Designing a nanobody against an Alcaligenes DUF3892 protein

The starting design is a 115-residue nanobody (VHH) that sits across strands and loops of the target, a DUF3892 domain-containing protein from Alcaligenes. All structures here are computed, and every effect on binding is a prediction drawn from them, not a measurement.

Target sequence: MAVSHHMPNDEGPNKNFMRWQMIEVAYVTKDMRRDPYERITHLGGAGWQRSQPDVVQQIEQGQEDYYILLDGIPAKLIVALSRFGAKYLKTELEVEEPHILLSLPSQAG

Starting binder: QLQLVESGGGLVQAGGSMRLSCAASRNVRLDVVGWHRQAPGKQRELVAKIFGLSPNYADSVKGRFTISRDNTKNTVYLQMNSLKVEDTAVYYCAAVVFRENEEYWGQGTQVTVSS

Modelled complex:
């Protein structure tokens, strides 16, 4: 039998395991003068916007996890290293260049 | 409301295998679904989660446990192999509902690993 929602100040894992909750990215801001690995400057969603380096840091430190919706299917964001040594974000579906992330709107729609 | 019901727990010898099931009252393909465990006197810990295509595992179970989801049956599984006495715990299925950040929990199923 399932338990109804309860977010207590008790011993529940929601406080101790906040990193299993996911943040939806709805848009990315882009500097089209940059190559694809560095083109995304910020990521954002409902009520938030963060620079790509900040999101990278949050993922690497296990503080937050992020995803997008691709045709109704969630795809997790991961940190990758470009062939030039720069850290960047891509989805788990892309081999190297973040084409799917770059296809997001440039601002909240 | 989302309801979660665990099954499959019981007694198993060390080195053995066991599969837990978590039946959801509706499709959970968009949600984060995870297995947590709590041993006597210990803090509850996340051992595995599945979201989208990628599962994640706690280091203590990596390589031994596999989480999977069957969206046609609204069921999430935890396959536990090479079980150890320290895996003895109550195992809870839990989910974070898409875009709501609300957590829903099952009542738990006991797994006891004997030496």
């Amino acid at each position: 039998m399932a338990v109804s929602h309860h977010m207590p100040n008790d011993e529940g894992p929601n406080k101790n395991f906040m990193r299993w909750q996911m943040i939806e990215v709805a848009y990315v801001t882009k500097d089209m003068r940059r190559d694809p690995y560095e083109r995304i400057t910020h990521l954002g969603g409902a009520g938030w916007q963060r620079s790509q380096p900040d999101v990278v840091q949050q993922i690497e430190q296990g503080q937050e996890d992020y995803y997008i919706l691709l045709d109704g299917i969630p795809a997790k964001l991961i940190v990758a290293l470009s062939r030039f040594g720069a850290k960047y974000l891509k989805t788990e579906l892309e081999v190297e260049e973040p084409h799917i992330l770059l296809s997001l709107p440039s601002q909240a729609g | 409301q989302l309801q979660l019901v665990e099954s499959g727990g019981g007694l198993v010898q060390a080195g053995g295998s066991m599969r837990l099931s978590c039946a959801a009252s509706r499709n959970v393909r968009l949600d984060v679904v995870g297995w947590h465990r709590q041993a006597p006197g210990k803090q509850r810990e996340l051992v595995a989660k599945i979201f989208g295509l990628s599962p994640n595992y706690a280091d203590s179970v990596k390589g031994r446990f596999t989480i999977s989801r069957d969206n046609t049956k609204n069921t999430v599984y935890l396959q536990m192999n090479s079980l150890k006495v320290e895996d003895t715990a109550v195992y809870y299925c839990a989910a974070v509902v898409f875009r709501e950040n609300e957590e829903y929990w099952g009542q738990g199923t006991q797994v006891t690993v004997s030496s």

Numbering runs sequentially along each chain, with no antibody scheme. The interface centres on target W20, a loop residue surrounded by binder V32 in CDR1, H36 and L46 in the framework, K49 in CDR2, and A94, V96 and E103 in CDR3. Binder F51 and F98 cover a hydrophobic strand patch of target M22, Y67, L69 and P74. Salt bridges join binder K49 to target D65 and binder R99 to target E24, and CDR2 hydrogen-bonds to target K76 and E92. Each variant is built on the best design so far, the incumbent, and compared with it.

The first swap is E103F, replacing a CDR3 glutamate that rests against target W20. As long as E103F is included, the binder is expected to underperform the incumbent. The variant has no reliable pose, so it is unclear why an aromatic ring near the tryptophan fails to help.

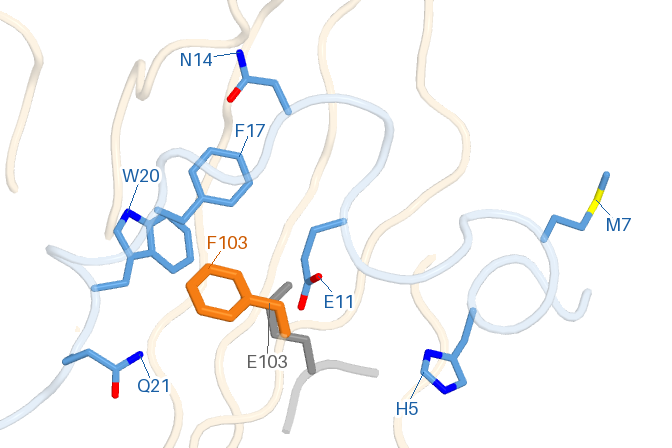
E103F near target M7, W20 and Q21, with the old side chain gray, the new one orange and target residues blue. Dashes in these pictures mark polar contacts in a single prediction; only those that persist from model to model count as bonds in the text.

L30G removes a CDR1 side chain that lies on target P74. As for this swap, the binder ends up with worse predicted binding. Its placement is uncertain, but glycine offers the proline ring little surface and may loosen the loop.

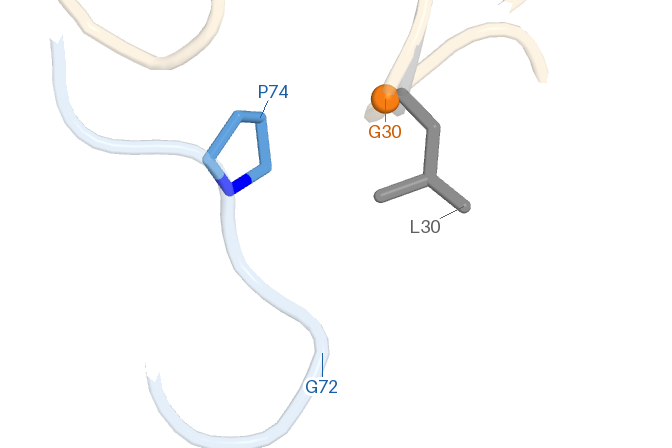
L30G laid onto the earlier pose, near target G72 and P74.

V96T puts a hydroxyl in place of a methyl where CDR3 meets target W20 and Q21. In this binder, V96T reduces predicted binding. No dependable pose emerges. Since the two side chains are similar in shape, added polarity is the likelier cost.

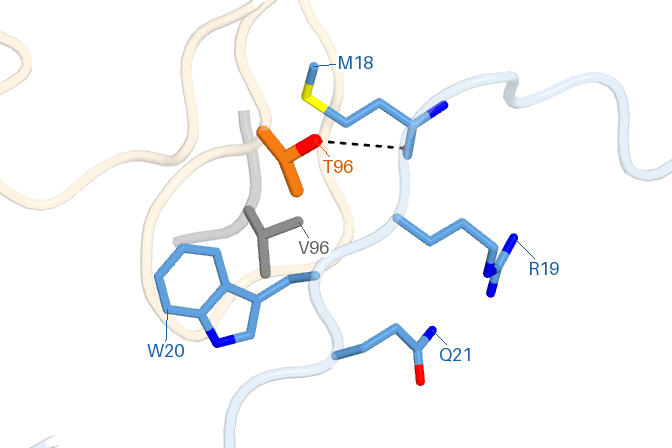
V96T beside target R19, W20 and Q21.

S54D + A94D + E103D installs three aspartates. Binder S54 hydrogen-bonds to target E92, while A94 and E103 touch target W20. Following these swaps, the binder is predicted to bind much more weakly, and its contacts are unresolved. Repulsion from E92 or a buried charge by W20 could contribute, but neither is tested separately.

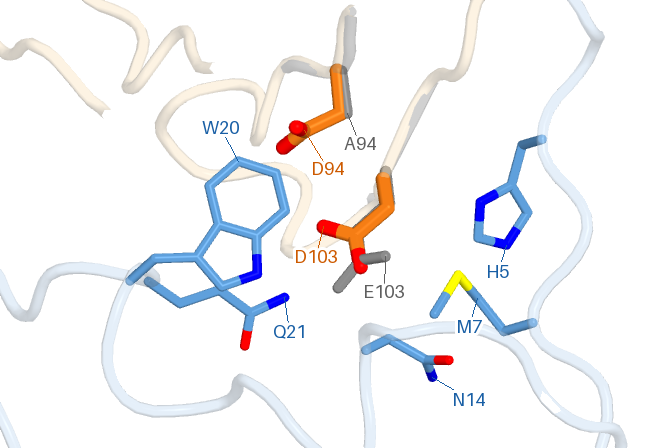
E103D and A94D overlaid on the earlier pose, near target M7, W20 and Q21.

V32F + S54F + E103A changes two neighbours of target W20 and the serine bonded to target E92. Summary for this trio: a large predicted setback. The binder cannot be placed with confidence, so crowding by the rings and loss of the serine hydroxyl remain guesses.

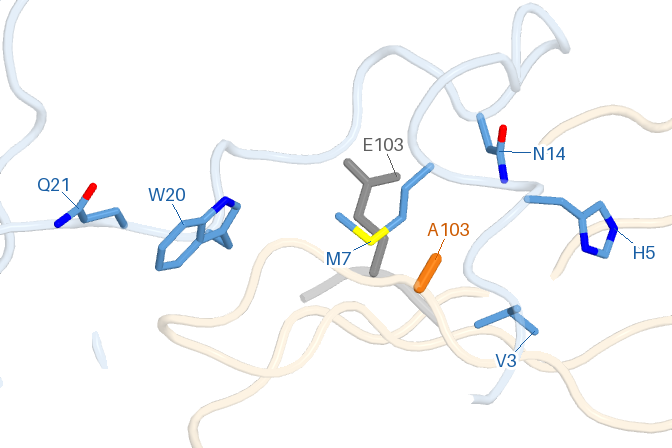
E103A near target H5, M7 and W20.

V32T + N56T + R99G alters all three CDRs: the valine against target W20, the asparagine bonded to target K76 and the arginine paired with target E24. If the binder is given these swaps, it will likely bind the target far worse. There is no trustworthy pose. Glycine cannot keep the salt bridge, though its share of the loss is unknown.

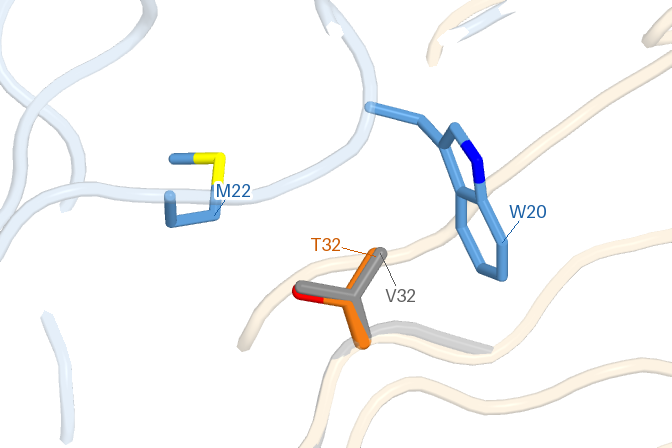
V32T superimposed on the earlier pose, beside target W20 and M22.

V96M + E103L + Y104H stays within CDR3, where V96 touches target W20 and Q21, E103 touches W20, and Y104 leans on target H5. As long as these swaps are included, the binder is predicted to fall behind the incumbent. The pose is too uncertain to show why. The starting design remains the incumbent.

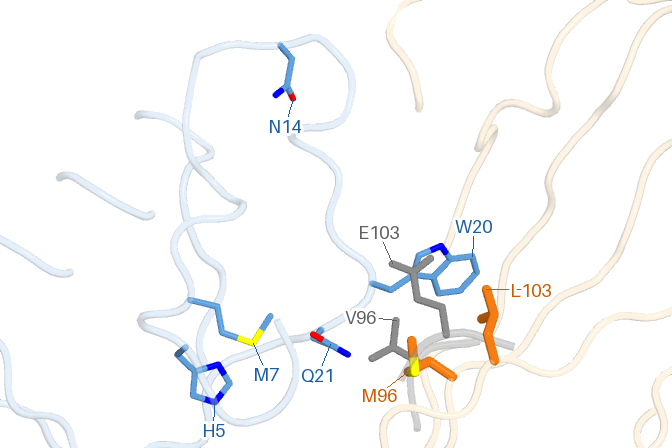
E103L and V96M near target M7, W20 and Q21.

V32S + A94L + A95D changes two residues that press on target W20 and a third, A95, that only grazes it. As for this set, the binder ends up binding better in the prediction, and all three swaps carry forward. The pose shifts. Binder S32 hydrogen-bonds to target W20 and touches both it and M22, L94 rests on W20, and D95 makes no lasting target contact. Binder F51 gains contact with target D65 and K76, including a backbone hydrogen bond to K76. Binder K49 loses its bond to the target R19 backbone, and binder V96 leaves target Q21. The serine's new bond and the reseated F51 may explain the gain, but no swap can be credited alone.

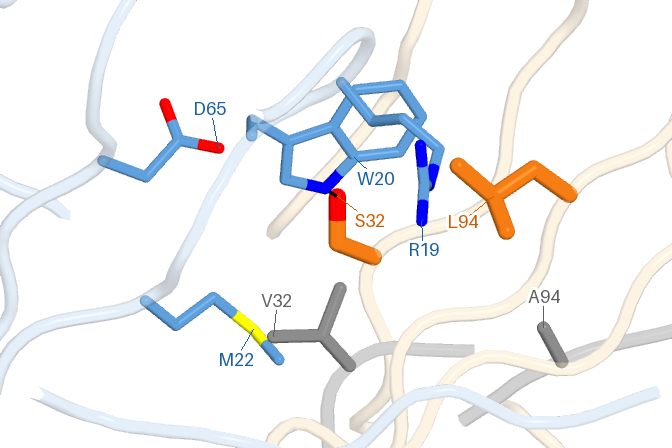
V32S and A94L with target R19, W20, M22 and D65.

E103Y replaces a glutamate that now only brushes target F17, R19 and W20. In this binder, E103Y sharply reduces predicted binding. No reliable pose results, and the glutamate's faint contacts do not explain so large a loss.

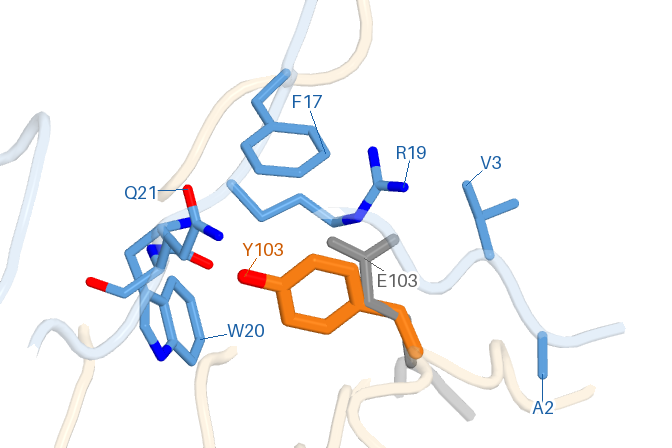
E103Y laid onto the earlier pose, near target F17, R19 and W20.

N101R + E103F changes that same glutamate along with binder N101, which touches target Q21 and hydrogen-bonds to the target M22 backbone. Following this pair, the binder is expected to bind far more weakly. The new contacts are uncertain. A long arginine may be unable to copy the asparagine's backbone bond, though E103F is already unfavorable by itself in the starting design.

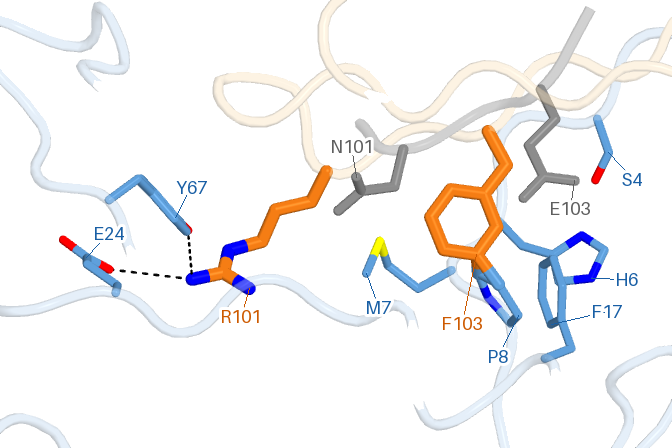
E103F and N101R near target H6, M7, F17 and E24.

L94A returns the leucine lying on target W20 to the original alanine. Summary for L94A: a predicted improvement, which makes the incumbent V32S + A95D relative to the start. A94 still touches W20, while binder L46 moves from W20 to target G62. The leucine's bulk appears unhelpful beside the tryptophan, suggesting that the earlier gain comes from one or both of its companion swaps.

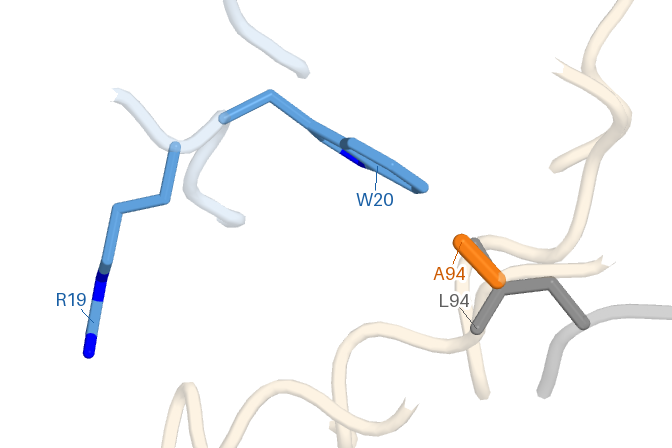
L94A beside target R19 and W20.

E103Y is tried on this incumbent, where the glutamate rests against target R19. If the binder is given E103Y, it will likely bind the target far worse. The tyrosine touches target W20 and hydrogen-bonds to the backbone of target M18 and W20, and binder F51 also reaches W20. However, the pose shifts: binder L30 leaves target P74, and binder S32 loses its hydrogen bonds to target W20 and D65. The local gains seem to cost more valuable CDR1 contacts.

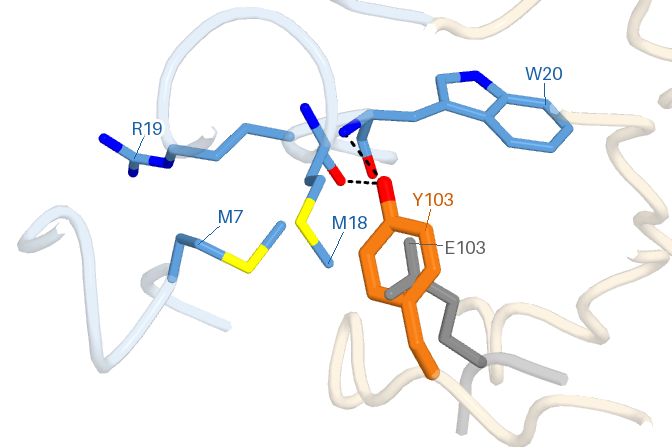
E103Y with target M7, M18, R19 and W20.

F98L trims a CDR3 ring that spans target M22, Y67, L69 and P74. As long as F98L is included, the binder is expected to trail the incumbent by a wide margin. Leucine reaches only Y67 and P74. In the shifted pose, binder L30 leaves P74, binder S32 loses its bond to target D65, and binder L46 trades target G62 for W20. Hydrophobicity alone seems insufficient, and the broad ring probably helps set the binder's position.

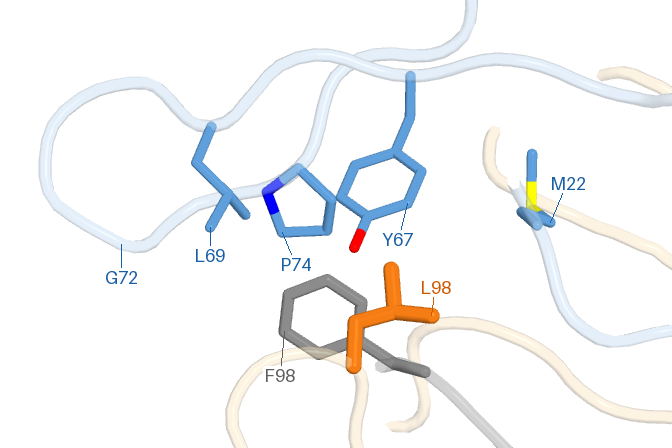
F98L against target M22, Y67, L69 and P74.

K49E + S54R + E103D changes three polar residues. Binder K49 pairs with target D65 and bonds to the target G62 backbone, S54 bonds to target K76 and E92, and E103 touches target R19. As for these swaps, the binder ends up with far worse computed binding and no settled pose. A glutamate facing D65 would turn attraction into repulsion, a plausible cause that this variant does not isolate.

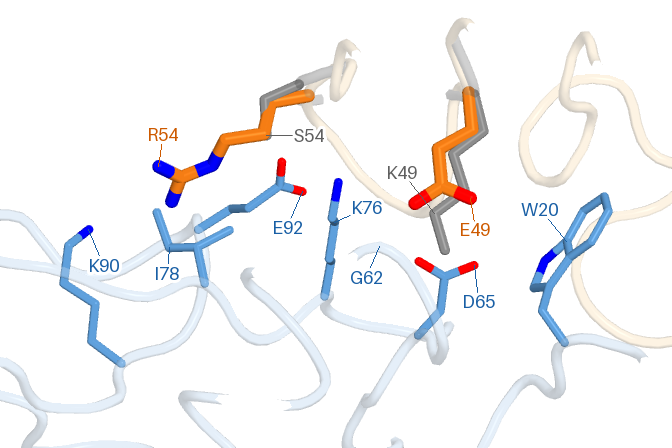
K49E and S54R overlaid on the earlier pose, near target G62, D65, K76 and E92.

L53V + F98N shortens a CDR2 leucine that touches and backbone-bonds to target E92, and replaces the ring on the hydrophobic patch. In this binder, the pair greatly reduces predicted binding. The pose is unresolved. A small polar amide should cover the patch poorly, consistent with F98L, although L53V may contribute.

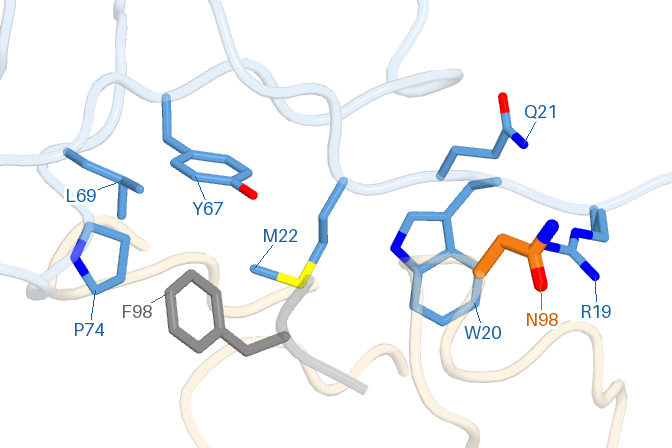
F98N superimposed on the earlier pose, near target M22, Y67, L69 and P74.

N56T + E103Y changes the CDR2 asparagine that hydrogen-bonds to target K76 and the glutamate on target R19. Following these swaps, the binder is predicted to bind more strongly, and it becomes the incumbent. T56 only skims target G62 and K76. Y103 lies against target M7, R19 and W20, and its backbone hydrogen-bonds to that of M7. Binder L46 regains W20, and binder W105 picks up target H5 and H6. E103Y alone fares far worse on the same parent, so N56T makes the difference when tyrosine is present. Releasing the bond to K76 may let the binder accommodate the ring while keeping its CDR1 contacts. N56T alone is untested.

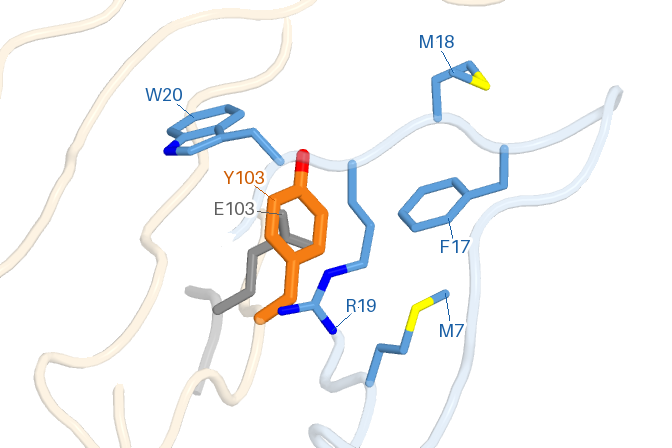
E103Y among target M7, F17, R19 and W20.

Y103F + Y104R removes the hydroxyl from the ring on target M7, R19 and W20, and replaces the tyrosine lying on target H6. Summary for this pair: a large predicted setback, so the incumbent stays. With no reliable pose, the cause could be the missing hydroxyl, the loss of an aromatic partner for H6, or both.

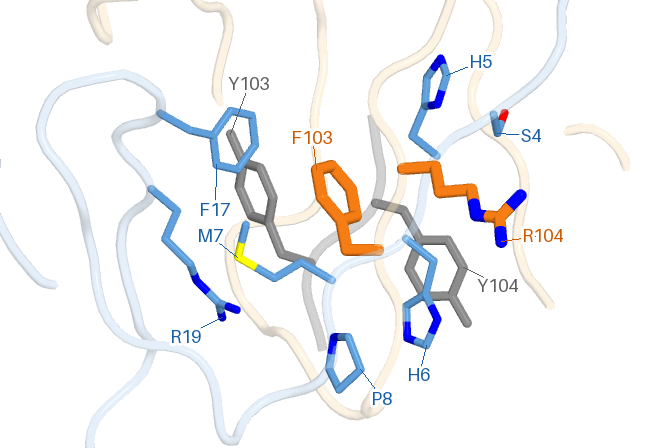
Y103F and Y104R laid onto the earlier pose, near target H5, H6, M7 and R19.

The best design overall is V32S + N56T + A95D + E103Y. It is predicted to bind far better than the start, and its interface is modelled with confidence.

Final binder: QLQLVESGGGLVQAGGSMRLSCAASRNVRLDSVGWHRQAPGKQRELVAKIFGLSPTYADSVKGRFTISRDNTKNTVYLQMNSLKVEDTAVYYCADVVFRENEYYWGQGTQVTVSS

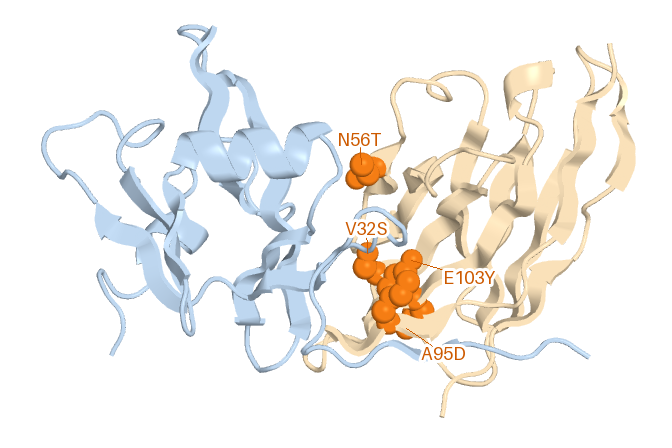
The final complex, with the target pale blue, the binder pale orange and side chains that differ from the start as orange spheres.

The predictions favor a binder that surrounds target W20 with compact side chains: serine at 32, bonding to target W20 and D65, alanine over leucine at 94, and valine over threonine at 96. S32 arrives together with D95, so their contributions remain unseparated. The target patch of M22, Y67, L69 and P74 appears to want broad aromatic cover, supplied by binder F98 and the never-varied F51, with L30 at its edge.

Around this core, the favored design keeps positive charges at binder 49 and 99, facing target D65 and E24. It also keeps short hydrogen-bonding side chains at binder 54 and 101, facing target E92 and the M22 backbone. Binder Y103, Y104 and W105 extend the interface along target H5 to M7, but tyrosine at 103 is favored only alongside T56.

The predictions argue against shrinking binder L30 or F98 and against making position 103 aromatic on its own. Less directly, since those swaps come in groups, they disfavor removing the salt bridges or replacing binder S54 or Y104. New contacts appear to help only when the pose they require preserves enough of the existing interface.